# Designing a small binder for an NTP transferase domain

How does a helical protein grip a surface made mostly of loops? This site, on an NTP transferase domain-containing protein from Pseudomaricurvus sp. HS19, mixes polar backbone groups with small hydrophobic side chains, next to a helix bearing two aromatic rings. A binder has to cover the greasy patches without stranding polar groups that would otherwise bond to water.

The target sequence: MGSNKALLAWGNVRLVDHLLGLLQSQCRQVLVSTNTVIDALPATVPQLSDTITDAGPLGGVLTGLEWLQQYSTDEWLLSCAVDTPGIPADLLASLIRAWESGSGVVVPVYQQRLHPTCSLWHRSVASQLRRYLEDGERRMLRFLDSTSHSLAAFDDRDGDPFINLNTPEELAGQQSQPHRP

The starting design, a 75-residue minibinder: NRYLAILARYKALKKSGEVKSPEEARRILEDLEEGAESYRRKYRSGENSKEYQEIQFQFAALYPYFKELLRRLEQ

Predicted complex (target, then binder):
């Protein structure tokens, strides 16, 4: 079994439950990046606050990577955005297969569109990422430009598995959810 | 905090590798699960607790280790 952790960022509890199921089938431990407790999640799913506030998705990634360095011997963190309900069941295996030696990040690609919020991150990236965020930078693609990374193609799928559900209308079509307090 | 002390004990057992019995590994997992439920309820609405964050950090390292250990011991 791979030694990986998954980290989610979100705003919709039903999407969180769906993604939790998909990620638990692929990862030994799922970690949830949140500033407030989500009661709907099992107590065995740790919920962590970001150490650098207002850092967007990279803030959650940093928190997971620093946890790996302090408390784990696992090498890799799998990140996943909560608003990507089409996440492949073989996401982790596909990213691992695409890894190229020396790369700190493996980024899924569909028809040349990068989806870095659903990436595989090596533990060694933590210090570079912390410095990037401490300097006030937040942009995901700019960080990747400065970081050795591999691309994992998913072009053999029926449509982009990493499409975000960004509007309430799109979310309402699948689930009825209250906002978190 | 007593739960942090319990987690420290299980961290030491992980480091030493001395747990060899599936019954002991199962008992540790049950302890970890019960503690996680208890502390979640205690801190349900709080976002301020460094204690809760520390508990979550240590739990995240211990729980998967003992789950995998149990799986291996039962093969």
């Amino acid at each position: 079994m791979g030694s990986n952790k998954a980290l989610l960022a979100w705003g919709n509890v039903r999407l969180v439950d769906h993604l939790l199921g998909l990620l638990q089938s692929q990862c030994r431990q799922v970690l949830v990046s949140t500033n407030t407790v989500i009661d709907a999640l099992p107590a065995t799913v740790p919920q962590l606050s970001d150490t650098i506030t207002d850092a967007g998705p990279l803030g959650g990634v940093l928190t997971g990577l620093e946890w790996l360095q302090q408390y784990s011997t696992d090498e890799w963190l799998l990140s996943c955005a909560v608003d990507t309900p089409g996440i492949p069941a073989d996401l982790l295996a596909s990213l691992i297969r695409a890894w190229e030696s020396g790369s700190g990040v493996v980024v899924p690609v569909y028809q040349q569109r990068l989806h870095p919020t659903c990436s595989l991150w090596h533990r060694s990236v933590a210090s570079q990422l912390r410095r990037y965020l401490e300097d006030g930078e937040r942009r995901m693609l700019r960080f990747l430009d400065s970081t050795s990374h591999s691309l994992a193609a998913f072009d053999d799928r029926d449509g982009d598995p990493f499409i975000n559900l960004n509007t309430p209308e799109e979310l309402a079509g699948q689930q009825s959810q209250p906002h978190r307090p | 905090n007593r739960y942090l002390a319990i987690l420290a004990r299980y961290k030491a057992l992980k480091k030493s590798g001395e747990v060899k019995s599936p019954e002991e590994a199962r008992r540790i997992l049950e302890d970890l699960e019960e503690g996680a439920e208890s502390y979640r309820r205690k801190y349900r609405s709080g976002e301020n607790s460094k204690e809760y964050q520390e508990i979550q950090f240590q739990f995240a390292a211990l729980y998967p280790y003992f789950k995998e250990l149990l799986r291996r011991l039962e093969q």

Every structure and every effect on binding here is computed by a predictive model, and none is measured. Each variant is built on the working design, the best so far, and compared with it.

## The binder's loop and its flanking helices

What happens when E47F and F57S are made together? The variant is predicted to bind much better, and it becomes the working design. In the binder's loop, Glu47 has no steady partner, whereas Phe47 lies against the target's Thr34, Asn35, Thr36, Val37 and Gln47. On the binder's third helix, Phe57 rests on the target's Leu48, Trp67 and Tyr71; the smaller Ser57 gives up Leu48 but still touches both rings and hydrogen-bonds to Trp67.

The binder's Arg40 and Gln53 lose some hydrogen bonds to the target's backbone. The new ring contacts plausibly outweigh that cost, but the two substitutions arrive together, so neither can claim the credit.

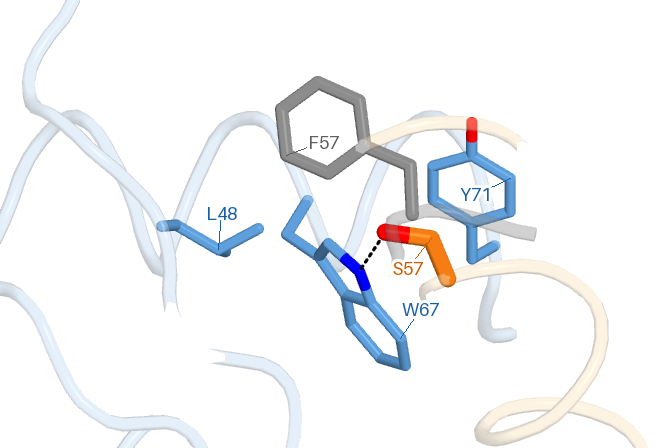
F57S beside the target's Leu48, Trp67 and Tyr71, with the old side chain in gray, the new one in orange and target residues in blue. Each close-up shows one of several predicted models, with close polar atoms joined by dashes; the text follows the consensus of the predictions, so the two can differ.

Does E33A, on the second helix, make a difference? It is predicted to bind better and is carried forward. Both glutamate and alanine only graze the target's Thr44. The contacts that change lie elsewhere: the binder's Gln53 gains hydrogen bonds to the backbone of the target's Gln47 and Ser49, and its Gln56 settles on the target's Pro46. The benefit may therefore come from a shift in how the binder sits.

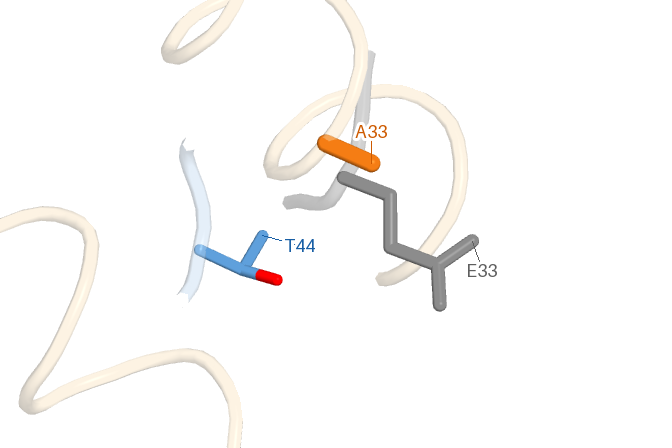
E33A near the target's Thr44.

What about F47A? Predicted binding is much worse, so phenylalanine stays. Where the ring spans five target residues, alanine merely brushes the target's Val37, and the binder's Arg44 loses its hold on that valine too. This single substitution suggests that the ring is an anchor.

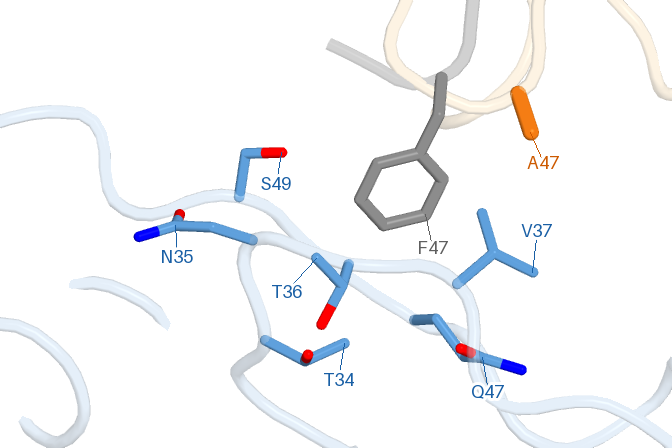
F47A with the target's Thr34 to Val37, Gln47 and Ser49.

## Along the two helices

How does A61T fare? This variant is predicted to bind much worse and is set aside. The binder's Ala61, on the third helix, sits against the target's Tyr71, while threonine hardly reaches either Tyr71 or Trp67. A larger side chain making less contact suggests that its branched, polar shape fits poorly beside the rings.

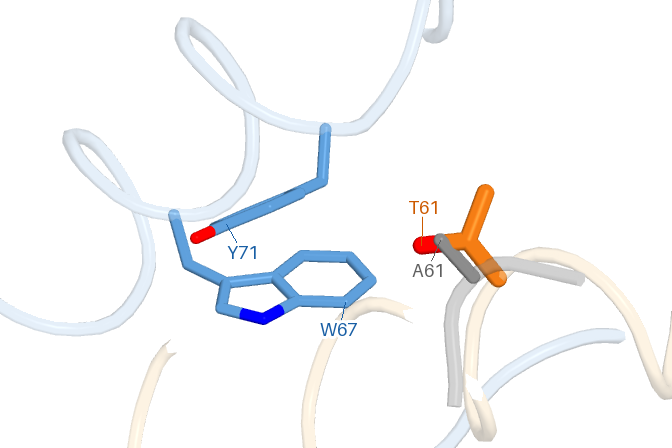
A61T beside the target's Trp67 and Tyr71.

What follows from pairing E54Q with A60K? Much worse predicted binding, and neither is kept. In the working design's third helix, Glu54 only skims the target's Tyr71, and Ala60 rests on the target's Pro46. The variant cannot be placed reliably, so its contacts are unknown. A long, charged lysine may not fit where a methyl group sits, though the pairing leaves the cause open.

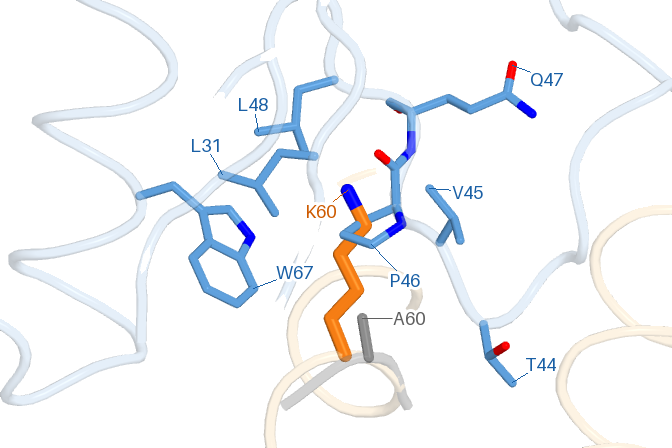
A60K, laid onto the earlier design's pose, with the target's Leu31, Thr44 to Leu48 and Trp67.

And E37V, on the second helix? It is predicted to bind much worse, and Glu37 remains. Both side chains lie against the target's Ala43, so the contacts do not explain the drop. Valine's lower preference for helices is one possible reason.

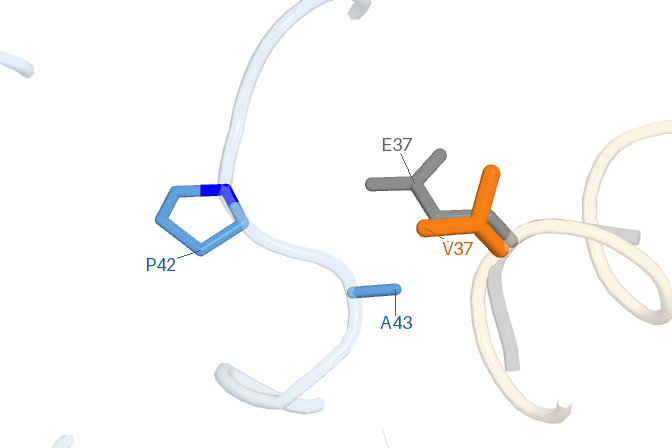
E37V next to the target's Pro42 and Ala43.

What does Q56Y do on the third helix? The prediction is much worse binding, so the working design is unchanged. The binder's Gln56 touches the target's Pro46 and Gln47 and hydrogen-bonds to the latter's backbone. Tyrosine keeps Pro46 but bonds to the backbone of the target's Ala43 instead, and the binder's Gln53 also loses its bond to Gln47. One new hydrogen bond apparently cannot replace this pair.

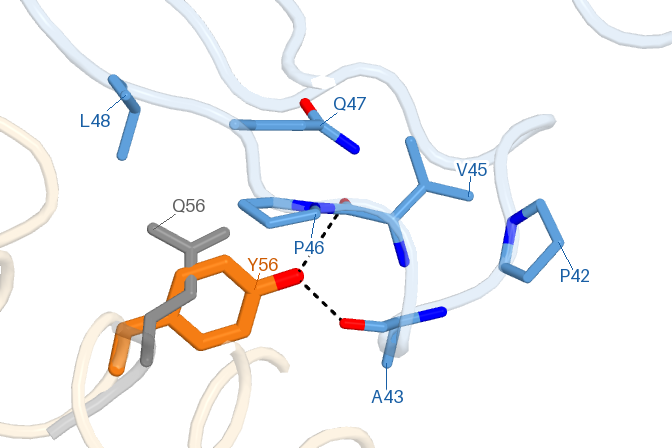
Q56Y with the target's Pro42, Ala43 and Val45 to Leu48.

Where does R40L leave us? With a variant predicted to bind much worse, which is dropped. From the second helix, Arg40 lies along the target's Val37 and Ala43 and hydrogen-bonds to the backbone of its Leu41. Leucine retains only Ala43. Arginine probably suits this loop because it offers both a long carbon chain for packing and a tip that donates hydrogen bonds.

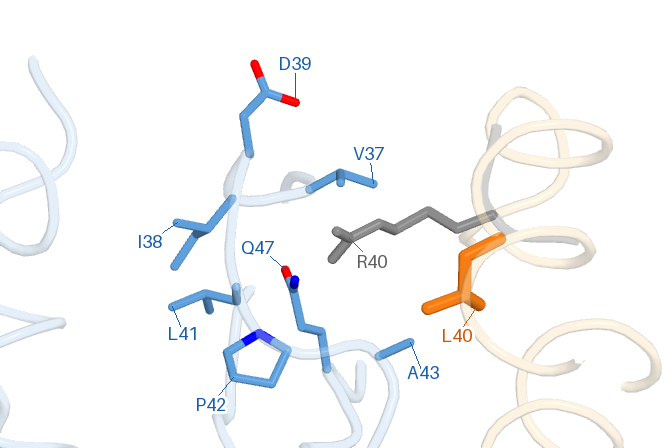
R40L facing the target's Val37 to Asp39, Leu41 to Ala43 and Gln47.

## Around the target's Thr34 to Ser49

Does N48G, in the binder's loop, matter? It is predicted to bind worse, and Asn48 stays. Asparagine only brushes the target's Asn35 and Ser49, and glycine only Ser49. Yet the binder's Gln53 and Gln56 both lose their bonds to the backbone of the target's Gln47. Glycine may loosen the loop that leads into their helix.

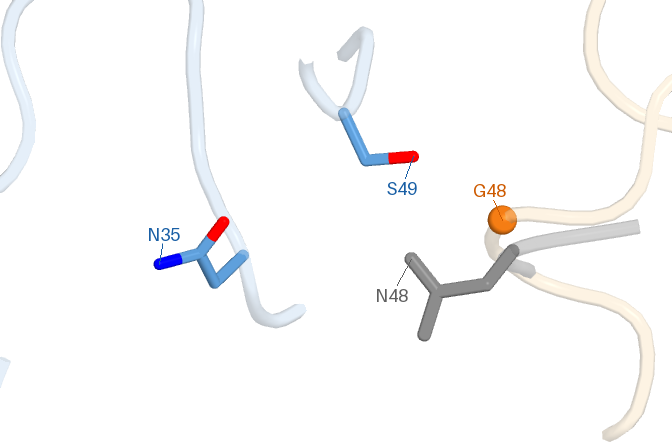
N48G near the target's Asn35 and Ser49.

What if Q53L and S57M are combined? Predicted binding becomes much worse, and both are discarded. The binder's Gln53 touches the target's Leu48 and bonds to the backbone on either side of it, while its Ser57 bonds to the target's Trp67. No trustworthy pose emerges for the variant. Neither hydrophobic side chain could supply the same polar bonds, but we cannot tell which substitution costs more.

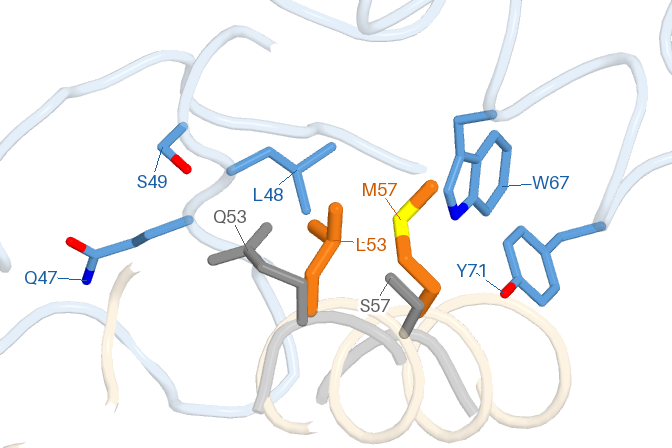
Q53L and S57M with the target's Gln47 to Ser49, Trp67 and Tyr71.

What comes of F47Y, which adds a single hydroxyl? It is predicted to bind much worse and is not adopted. Tyrosine keeps most of the ring's contacts and forms hydrogen bonds to the backbone of the target's Thr34, Gln47 and Leu48. However, it no longer packs against Thr34, and the binder's Gln53 loses its bond to the target's Gln47. Making room for the hydroxyl may disturb the fit, so extra hydrogen bonds need not mean a better design.

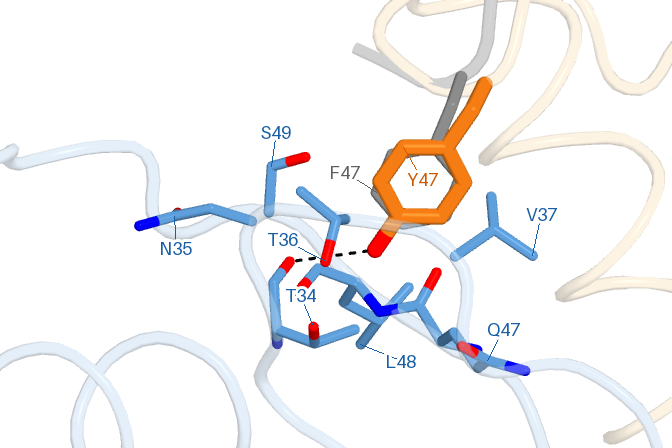
F47Y among the target's Thr34 to Val37 and Gln47 to Ser49.

How does R40V compare with the working design? It is predicted to bind worse, so arginine remains. Like leucine, valine touches only the target's Ala43, giving up Val37 and the bond to Leu41. The binder's Gln56 finds new backbone partners in the target's Ala43 and Val45, which may be why the penalty is milder than with leucine.

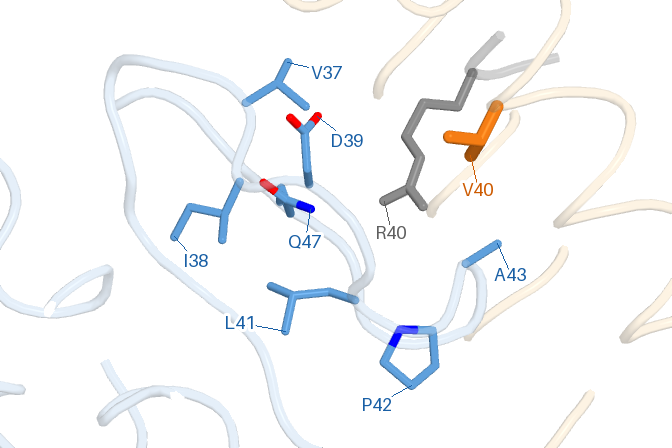
R40V facing the target's Val37 to Asp39, Leu41 to Ala43 and Gln47.

## Across the binding face

What is the effect of A60G? The variant is predicted to bind better and takes over as the working design. Alanine's contact with the target's Pro46 disappears, but the backbone of Gly60 hydrogen-bonds to the target's Gln29, and the binder's Pro64 now rests on that residue as well. Glycine usually destabilizes a helix, but here losing the methyl group seems to permit a closer approach.

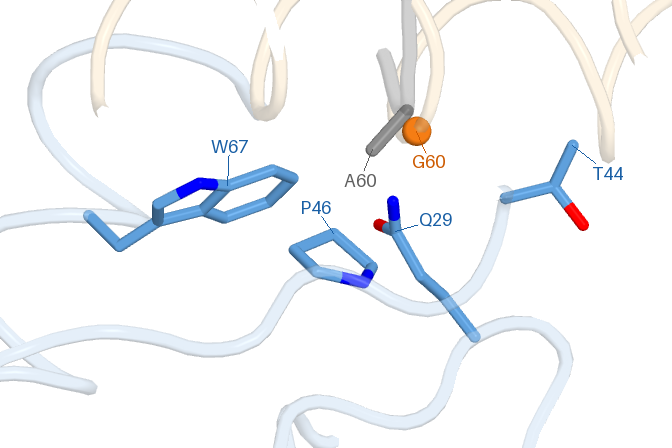
A60G with the target's Gln29, Thr44, Pro46 and Trp67.

Does N48R change the picture? Predicted binding is about the same, and asparagine is retained. Arginine turns a glancing contact with the target's Asn35 into a hydrogen bond to its backbone. That bond may barely repay the cost of holding a long, flexible side chain still.

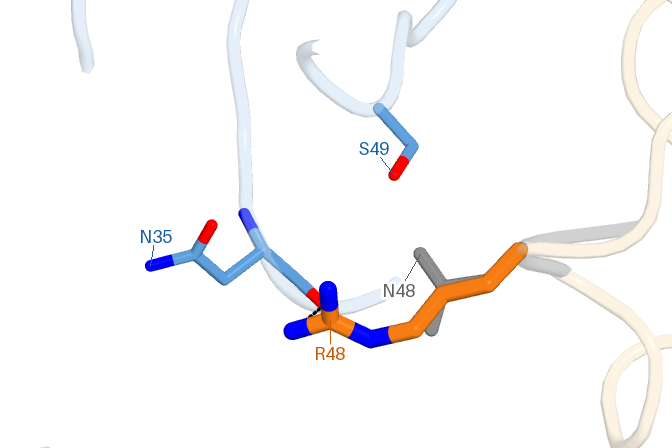
N48R near the target's Asn35 and Ser49.

What about A36Q together with E54L? The pair is predicted to bind much worse and is left behind. The binder's Ala36 sits against the target's Ala43, while its Glu54 hardly touches the target's Tyr71, and the variant has no dependable pose. Glutamine may crowd the alanine contact. Yet both variants that replace Glu54 lose their pose, so that residue could matter more than its contacts suggest.

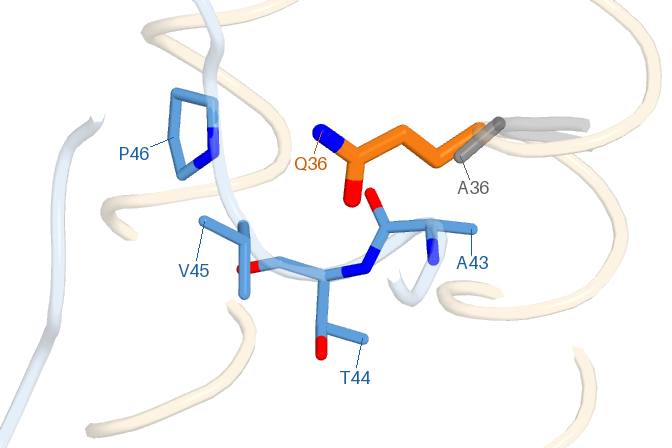
A36Q beside the target's Ala43 to Pro46.

Is A33G felt at the interface? Predicted binding is essentially unchanged, so Ala33 stays. Either residue only grazes the target's Thr44, and a new bond from the binder's Arg40 to the backbone of the target's Asp39 brings no evident benefit. Alanine's methyl group appears to contribute little.

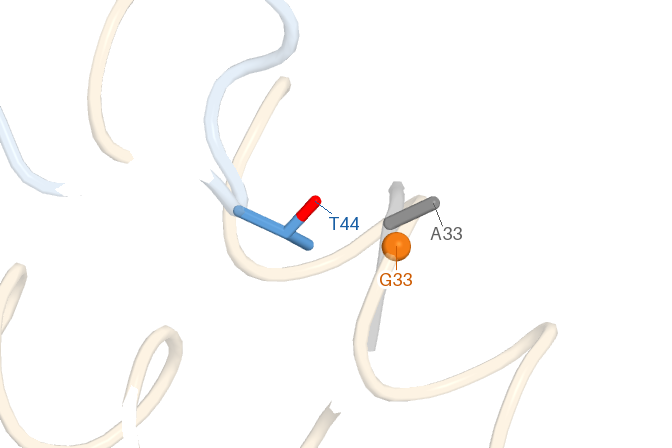
A33G near the target's Thr44.

And what does F47S bring? It is predicted to bind worse, and phenylalanine is kept. Serine just brushes the target's Val37, leaving the ring's patch uncovered, while the binder's Gln53 and Gln56 lose their bonds to the target's Gln47. The binder's Arg40 gains contact with the target's Asp39, apparently too little to compensate.

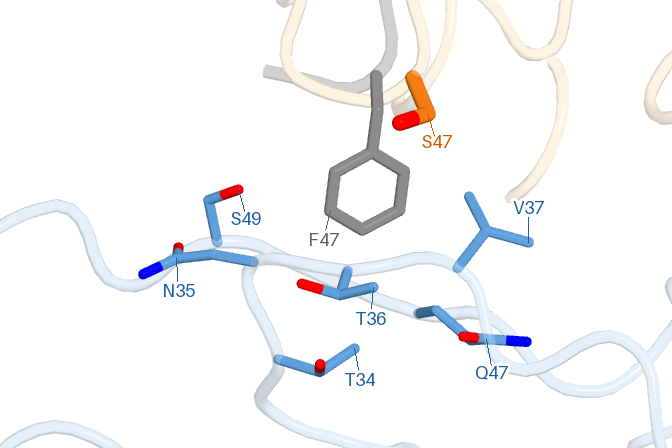
F47S with the target's Thr34 to Val37, Gln47 and Ser49.

## The interface as a whole

The best design carries E33A, E47F, F57S and A60G. It has a confidently modelled interface and is predicted to bind much better than the starting design.

Its sequence: NRYLAILARYKALKKSGEVKSPEEARRILEDLAEGAESYRRKYRSGFNSKEYQEIQSQFGALYPYFKELLRRLEQ

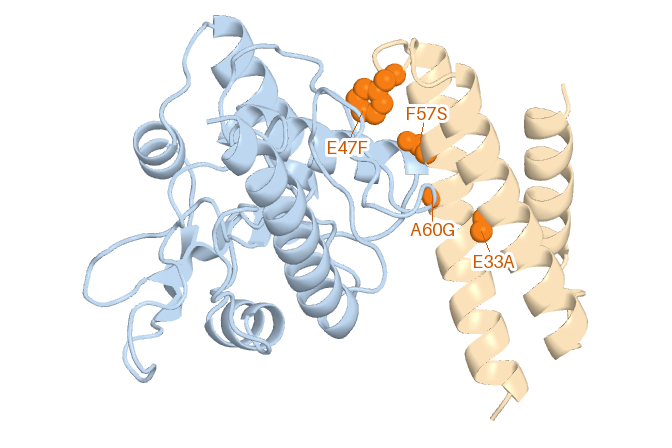
The whole final complex, with the target in pale blue, the binder in pale orange and side chains that differ from the start as orange spheres.

So what does this target want? The predictions favor phenylalanine at binder position 47, covering the target's Thr34 to Val37 and Gln47; alanine, serine and even tyrosine fall short. They favor long polar side chains that reach the target's backbone: Arg40 for Leu41, Gln53 for Gln47 and Ser49, and Gln56 for Gln47. Where the binder's third helix passes the target's Gln29, Trp67 and Tyr71, they favor small residues, namely Gly60, Ala61 and Ser57, although the serine is never tested alone.

At the binder's edges, the predictions accept alanine or glycine at 33 and asparagine or arginine at 48, and they support keeping Glu37. They argue against glycine at 48, added bulk at the close contacts, and trading backbone-bonding side chains for hydrophobic ones.